The binder covers a patch made mostly of two β-strands on a BsuPI domain-containing intracellular proteinase inhibitor from Halapricum. Glutamates and arginines sit among hydrophobic side chains there, and one strand offers its backbone for hydrogen bonding. The binder is a 124-residue nanobody, numbered sequentially along the chain rather than by an antibody scheme. All structures and outcomes here are model predictions, untested by experiment.

Target: MATRRSRDMTLDCTLSVEQADGELSITLTATNTGSEPVELTFSDGQTIEAVAEHGSQEIWRYSEGRMFTQALRTERLAPDERLVESVTWSQPPAGGYDVRAWLCANGVDCGATAAVSP

Starting nanobody: DVQLVESGGGLVHPGGSLRLSCAASGRTSSIRTMGWFRQAPGKDREFVAAIRLSSGSTYYADSVQGRFTISRDNDKNSVYLQMNSLKPEDTAVYYCAARDYTSLSFPEGQFLYWGRGTQVTVSS

This is the structural model for those sequences.
Amino acid sequence: MATRRSRDMTLDCTLSVEQADGELSITLTATNTGSEPVELTFSDGQTIEAVAEHGSQEIWRYSEGRMFTQALRTERLAPDERLVESVTWSQPPAGGYDVRAWLCANGVDCGATAAVSP
Amino acid sequence: DVQLVESGGGLVHPGGSLRLSCAASGRTSSIRTMGWFRQAPGKDREFVAAIRLSSGSTYYADSVQGRFTISRDNDKNSVYLQMNSLKPEDTAVYYCAARDYTSLSFPEGQFLYWGRGTQVTVSS
């Protein structure tokens, strides 16, 4: 289990990856560390994106082949509140990968990376 | 520890209404989301509705959108599920569940605390 951090001034974003039952569960946690509410706007039903890379080559992307609702959503994250979202990579090939994940919120830079070896 | 107690289940005819209640007690200050799941005989447990306790934002499964309404009473650490226009397909054991963080998805594995369930039966 590996965790990397990426931080803007008000969001602390961490990534965890759990392996079970032939799947990787990729969880992004965004914590509002500021004193004011953070407003998150999503252009569609996709809350996070995740990719897996071997070297510099993307070999898996969560959104590939998926359909999302086409509705604008606004969510407000209070001070100290955490937003936790998970996606699954089913039956990943054995090997070493860097997994990157990020919030799909407009105008927000909140993501992290983790090294995994399924 | 957190305890969740459901009430309000029963037998109704199709088209009828029921209101479920869930009271939380114990170490409730960490709870951020409360909601309802249901399980029909022979089926997997499925998400029904959830509410964020900080903001009051509500979320619904597609199958109940427009018919069910979740609400909260933070002073009583309680949530309610008003179920209108009930159909035989709504027959299930309804479980109250809670978790200590916010998410815009509701897989049952993210909910740490569960009630014992209350039976809802919709039959003519």
């Amino acid at each position: 289990m590996a965790t990397r951090r990426s931080r803007d001034m008000t969001l602390d974003c961490t990534l965890s990856v759990e392996q079970a039952d032939g799947e990787l569960s990729i969880t992004l946690t965004a914590t509002n560390t500021g004193s004011e509410p953070v407003e998150l706007t999503f252009s569609d039903g996709q809350t996070i994106e995740a990719v897996a890379e071997h070297g510099s080559q993307e070999i898996w992307r969560y959104s590939e082949g998926r359909m999302f609702t086409q509705a604008l959503r606004t969510e407000r994250l209070a001070p100290d509140e955490r937003l936790v979202e998970s996606v699954t990579w089913s039956q990943p090939p054995a090997g070493g990968y860097d997994v990157r994940a990020w919030l799909c919120a407009n105008g927000v830079d909140c993501g992290a990376t983790a090294a995994v070896s399924p | 520890d957190v305890q969740l107690v459901e009430s309000g289940g029963g037998l109704v005819h199709p088209g009828g209404s029921l209101r479920l209640s869930c009271a939380a007690s114990g170490r409730t200050s960490s709870i951020r989301t409360m909601g309802w799941f249901r399980q029909a005989p022979g089926k997997d447990r499925e998400f029904v509705a959830a509410i964020r306790l900080s903001s009051g934002s509500t979320y619904y499964a597609d199958s109940v959108q427009g018919r069910f309404t979740i609400s909260r009473d933070n002073d009583k650490n309680s949530v309610y599920l008003q179920m209108n226009s009930l159909k035989p397909e709504d027959t299930a054991v309804y479980y109250c569940a809670a978790r200590d963080y916010t998410s815009l998805s509701f897989p049952e594995g993210q909910f740490l605390y569960w009630g014992r369930g209350t039976q809802v039966t919709v039959s003519s």

At the outset, the nanobody's CDR3 runs alongside target residues 81–85, while its CDR2 reaches target E75 and E81. Each design makes one substitution in the reference, meaning the best design so far, and is compared with it.

Introduced into CDR3, L104F is a predicted improvement for binding. The leucine rests against target E75, whereas the phenylalanine also reaches F42, T47, R73, L83 and E85, keeping the backbone hydrogen bond to E85. The ring probably fills a hollow lined by hydrophobic groups and the aliphatic stems of charged residues. Binder T102 loses its hold on target E81, but this design still becomes the reference.

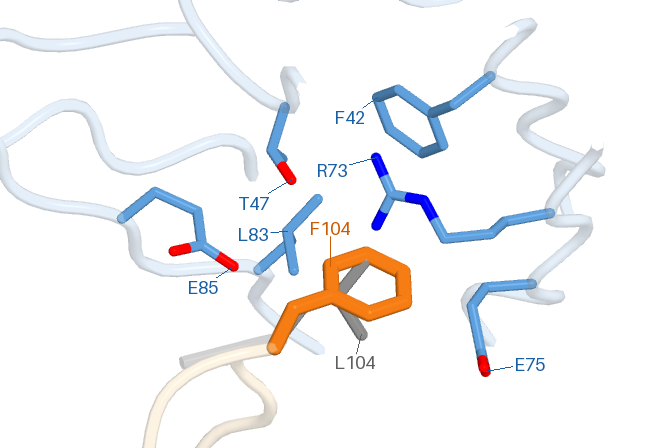
L104F, with the old side chain in gray, the new one in orange, and target F42, T47, R73, E75, L83 and E85 in blue. Throughout, dashed lines are the polar contacts of just the one model drawn; a bond that most other predictions lack is treated as absent in the text.

Next door, S103T is predicted to weaken binding greatly. The serine hydrogen-bonds to target E85 and the backbone of V84, and with threonine the model cannot place the nanobody reliably. Since the hydroxyl is retained, the added methyl may crowd the site or turn that hydroxyl away from its partners.

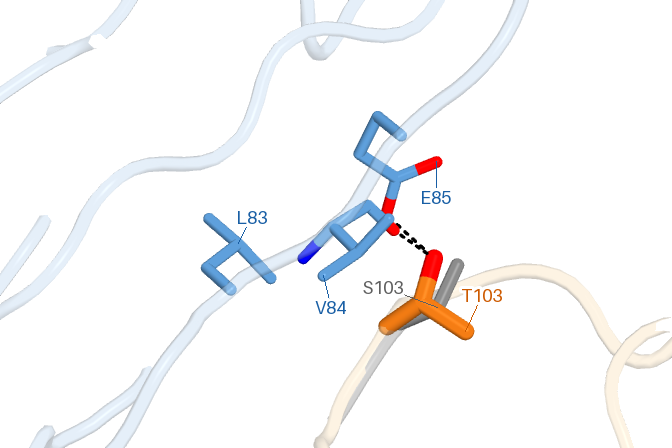
S103T beside target L83, V84 and E85.

For D100Y in CDR3, the computed verdict is a probable impairment. The aspartate holds target R82 through a salt bridge and a backbone hydrogen bond. The tyrosine design has no dependable binding geometry to inspect, but losing the negative charge opposite that arginine is a plausible cause.

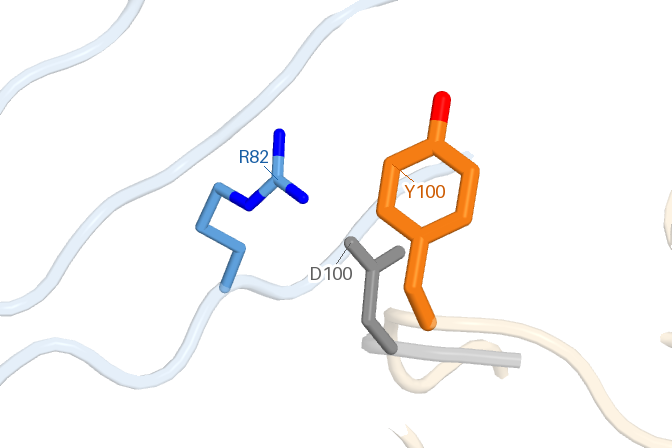
D100Y with target R82.

Relative to the reference, F104R is expected to be very detrimental to binding. The phenylalanine's broad contact gives way to an uncertain complex. Although target E75 and E85 are nearby, so is R73, and a flexible, charged side chain is probably a poor replacement for a flat nonpolar ring.

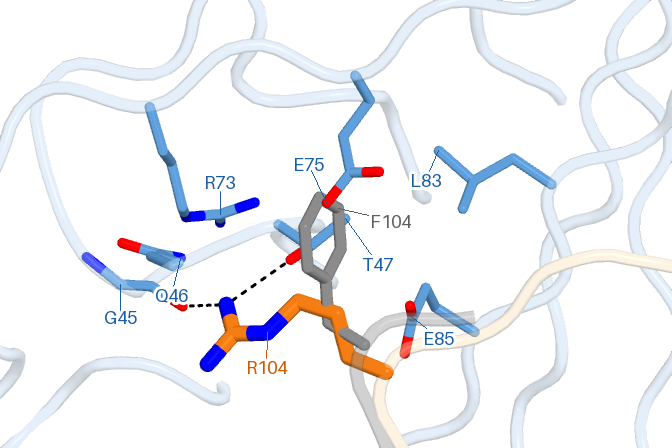
F104R among target G45, Q46, T47, R73, E75, L83 and E85.

The F104N variant is predicted to bind much less strongly, and it too lacks a trustworthy arrangement on the target. Asparagine is uncharged, but it is short and polar, so it presumably cannot cover target F42 and L83 as the ring does.

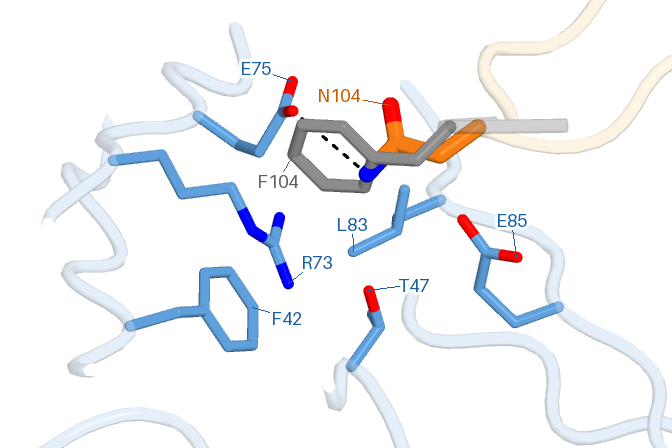
F104N among target F42, T47, R73, E75, L83 and E85.

In CDR2, S54K is a predicted setback for binding. The serine hydrogen-bonds to target E81, while the lysine only grazes it and forms no salt bridge. Binder T102 regains its hydrogen bond to E81, apparently without making up the loss. Opposite charges seem to be of little use unless the side chains can meet.

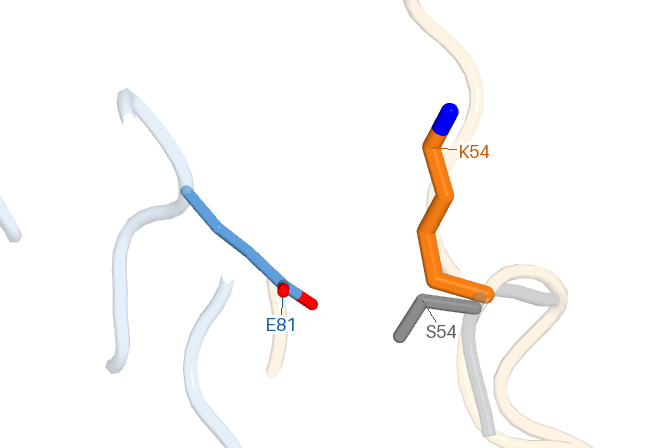
S54K next to target E81.

Back in CDR3, S105Q is expected to strengthen binding. The serine makes only glancing contact with target E85, but the longer glutamine hydrogen-bonds to the backbone of S86, which probably secures the loop further along the strand. Binder R52 also settles against target E75. Q105 is carried forward with F104.

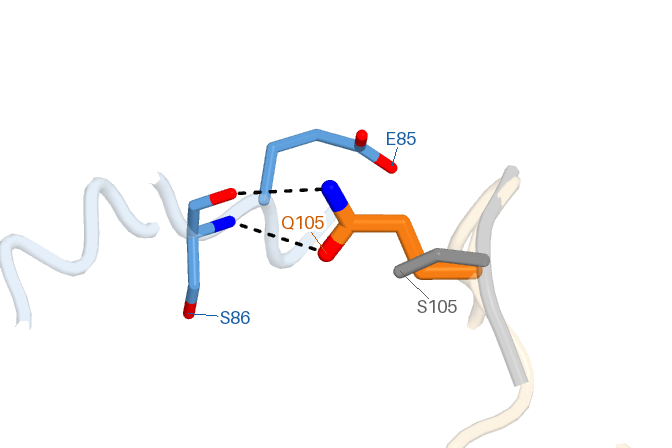
S105Q alongside target E85 and S86.

With F104G, the prediction is a severe impairment, and the model finds no convincing placement. Glycine removes the whole side chain that lies against target F42, T47, L83 and their charged neighbors. It may also loosen the backbone that bonds to target E85.

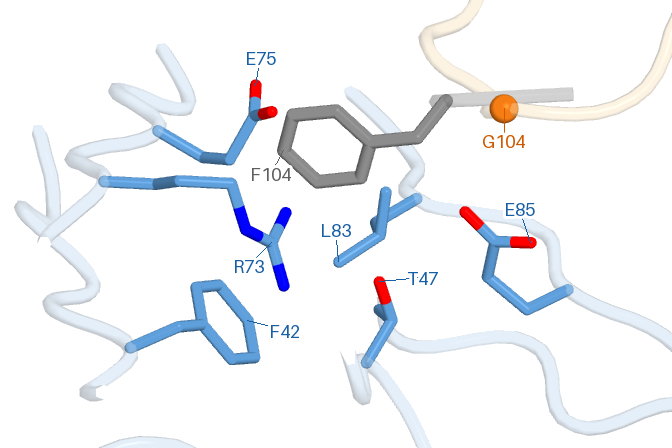
F104G with target F42, T47, R73, E75, L83 and E85.

T102V, in the middle of CDR3, is predicted to be beneficial for binding. Both residues make backbone hydrogen bonds with target R82 and V84 and lean on L83, so the contacts alone do not explain the gain. Valine swaps a hydroxyl for a methyl while keeping the branched shape that suits a strand. That hydroxyl has no target partner in the reference, so a nonpolar group may be easier to bury. V102 joins the reference.

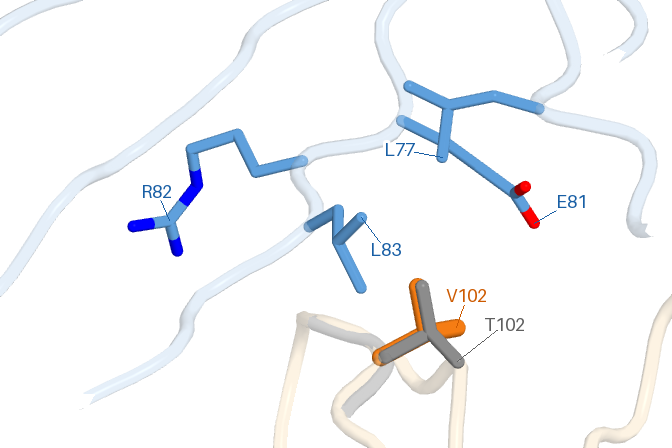
T102V near target L77, E81, R82 and L83.

The Q105T variant is expected to bind less strongly. In the current reference, the glutamine lies against target E85 and S86 and hydrogen-bonds to the S86 backbone. Threonine only brushes E85, suggesting that it is too short to do the same job.

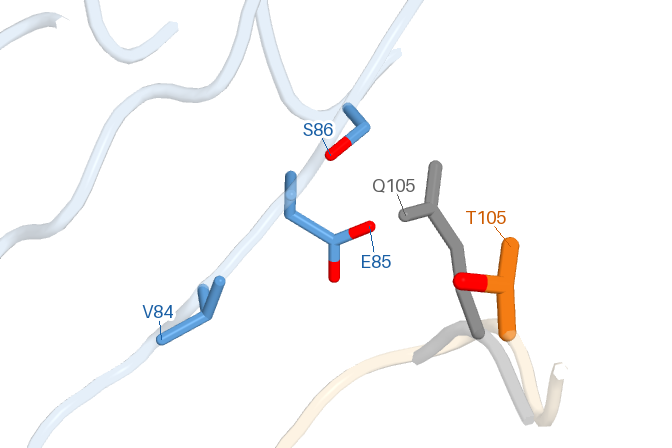
Q105T beside target V84, E85 and S86.

Placed in this binder, F104E is a large predicted setback. The glutamate keeps the backbone hydrogen bond to target E85 and gains a salt bridge with R73, while binder V102 picks up contact with target E81. However, the ring's packing is gone, and the new carboxylate sits close to target E75. One salt bridge apparently cannot pay for both the lost nonpolar surface and that repulsion.

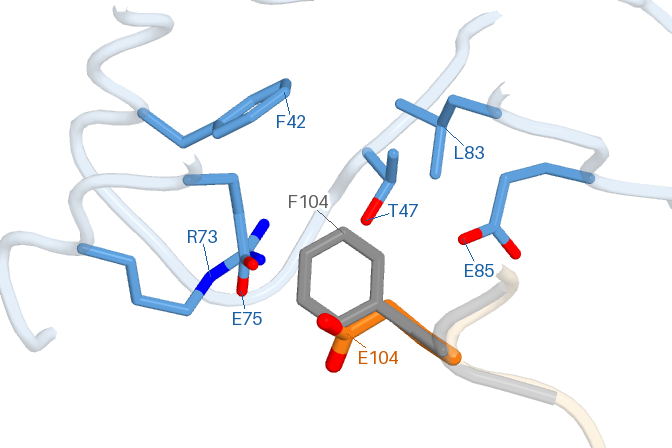
F104E among target F42, T47, R73, E75, L83 and E85.

R32L in CDR1 is predicted to leave binding about as it is. The arginine lies against target E81 and forms a salt bridge with it, and leucine keeps only the packing. Binder S54 also loses its hydrogen bond to E81, while V102 gains contact with target L77. These changes may offset each other, or the salt bridge may be worth little. The reference keeps R32.

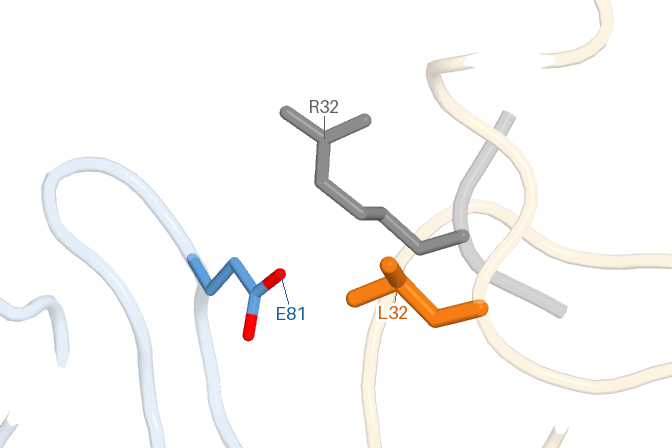
R32L next to target E81.

Reverting to serine with Q105S is a modelled impairment. The hydrogen bond to the target S86 backbone disappears, leaving marginal contact with E85. Serine and threonine both have polar tips, so their shared result points to reach as glutamine's advantage.

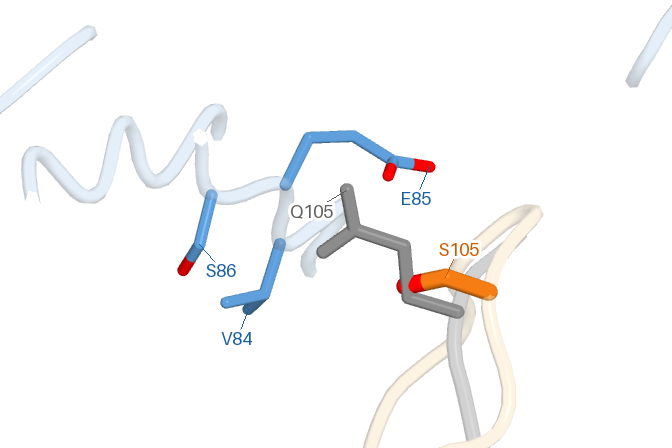
Q105S beside target V84, E85 and S86.

S103F is expected to be strongly detrimental to binding, and the model cannot settle on a complex. Phenylalanine lacks the hydroxyl that serine offers to target V84 and E85, and it is far bulkier. Together with the threonine result, this suggests a tight polar site with little spare room.

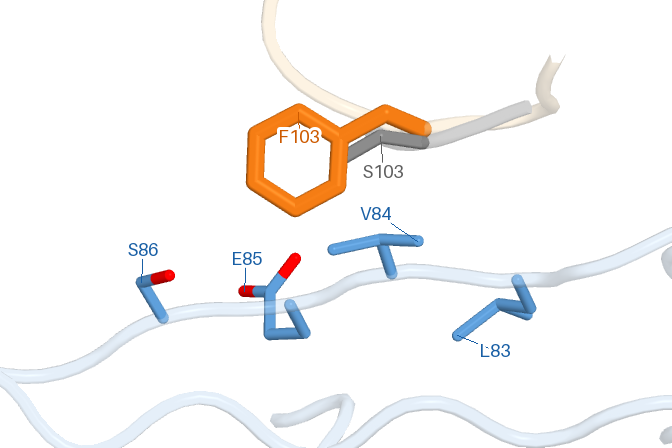
S103F with target L83, V84, E85 and S86.

The R52N variant, in CDR2, is predicted to bind much more strongly. The arginine forms salt bridges with target E75 and E81 and hydrogen-bonds to the R76 backbone. Asparagine gives these up, instead resting against E75 and hydrogen-bonding to it. Binder S55 gains a hydrogen bond to the same glutamate, and V102 gains contact with target L77. The smaller side chain may let both loops fit more closely, outweighing the lost charge pairs. This design becomes the reference.

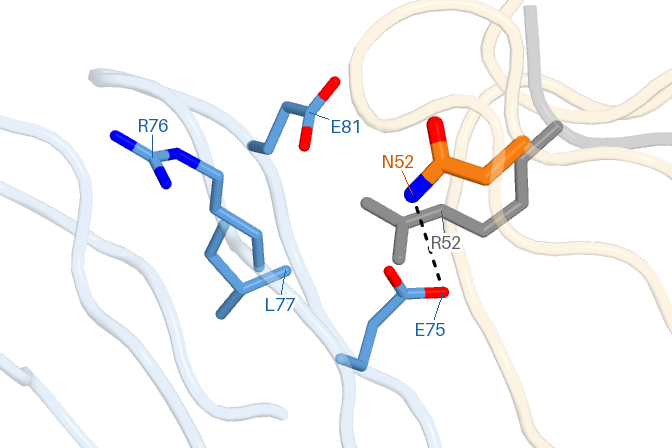
R52N near target E75, R76, L77 and E81.

Introduced into CDR3, Y101R is a predicted setback for binding. The tyrosine lies across target R82 and V84. Arginine keeps the V84 contact but brings its positive charge close to R82, so a favorable ring contact is probably traded for repulsion.

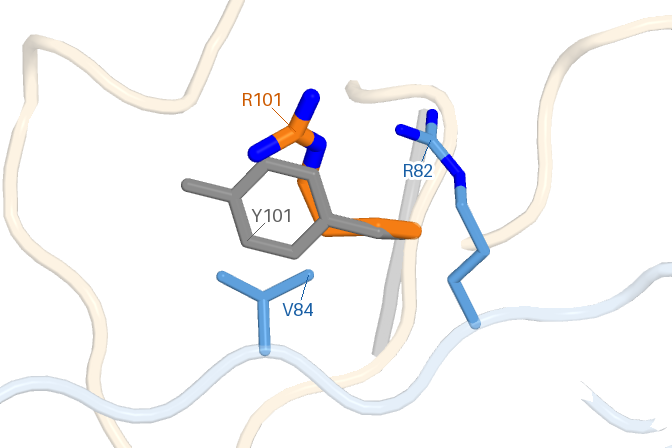
Y101R with target R82 and V84.

V102E is expected to weaken binding greatly, and it yields no reliable complex. In the reference, the valine nestles against target E75 and L77 while its backbone pairs with R82 and V84. A glutamate would presumably bury a negative charge between a leucine and the target's own acidic residues, consistent with valine's advantage over threonine.

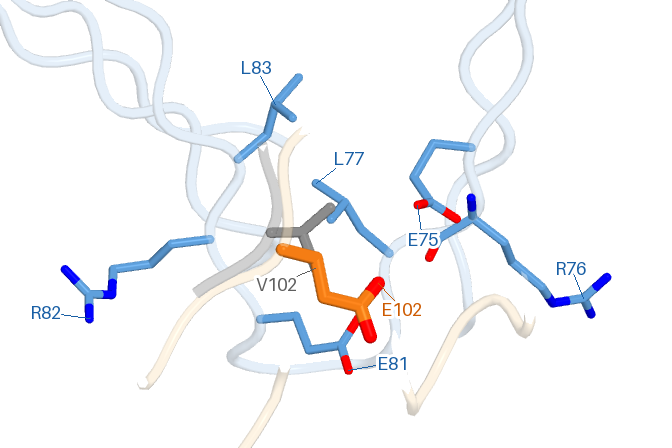
V102E laid onto the earlier design's pose, with target E75, R76, L77, E81, R82 and L83.

The best design overall is R52N/T102V/L104F/S105Q. It has a confidently modelled interface and is predicted to bind far better than the starting nanobody.

Final nanobody: DVQLVESGGGLVHPGGSLRLSCAASGRTSSIRTMGWFRQAPGKDREFVAAINLSSGSTYYADSVQGRFTISRDNDKNSVYLQMNSLKPEDTAVYYCAARDYVSFQFPEGQFLYWGRGTQVTVSS

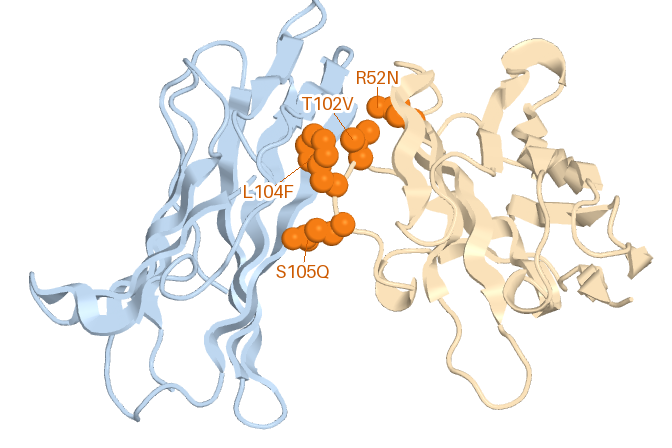
The whole final complex, with the target in pale blue, the binder in pale orange, and side chains that differ from the start as orange spheres.

For this target, the predictions favor a CDR3 that pairs its backbone with target R82, V84 and E85 and matches each side chain to its surroundings. Binder position 104 does best with an aromatic ring in the hollow around target F42, T47 and L83. Position 102 favors a compact hydrophobic residue near target L77, and 103 a small serine bonding to V84 and E85. Opposite target R82, the preference is for an acid at 100 and an uncharged aromatic at 101, while 105 benefits from a polar side chain long enough to reach the S86 backbone.

In CDR2, the predictions favor compact, neutral hydrogen bonders: binder N52, S55, S57 and Y59 all engage target E75 in the final model, and S54 engages E81. Position 32 in CDR1 accepts either arginine or leucine. The things to avoid are a charged, polar or missing side chain at 104, extra bulk at 103, an acid at 102, a positive charge at 101 and a short residue at 105. Despite the target's glutamates, long basic side chains at 52 and 54 fare worse in the models than small polar ones.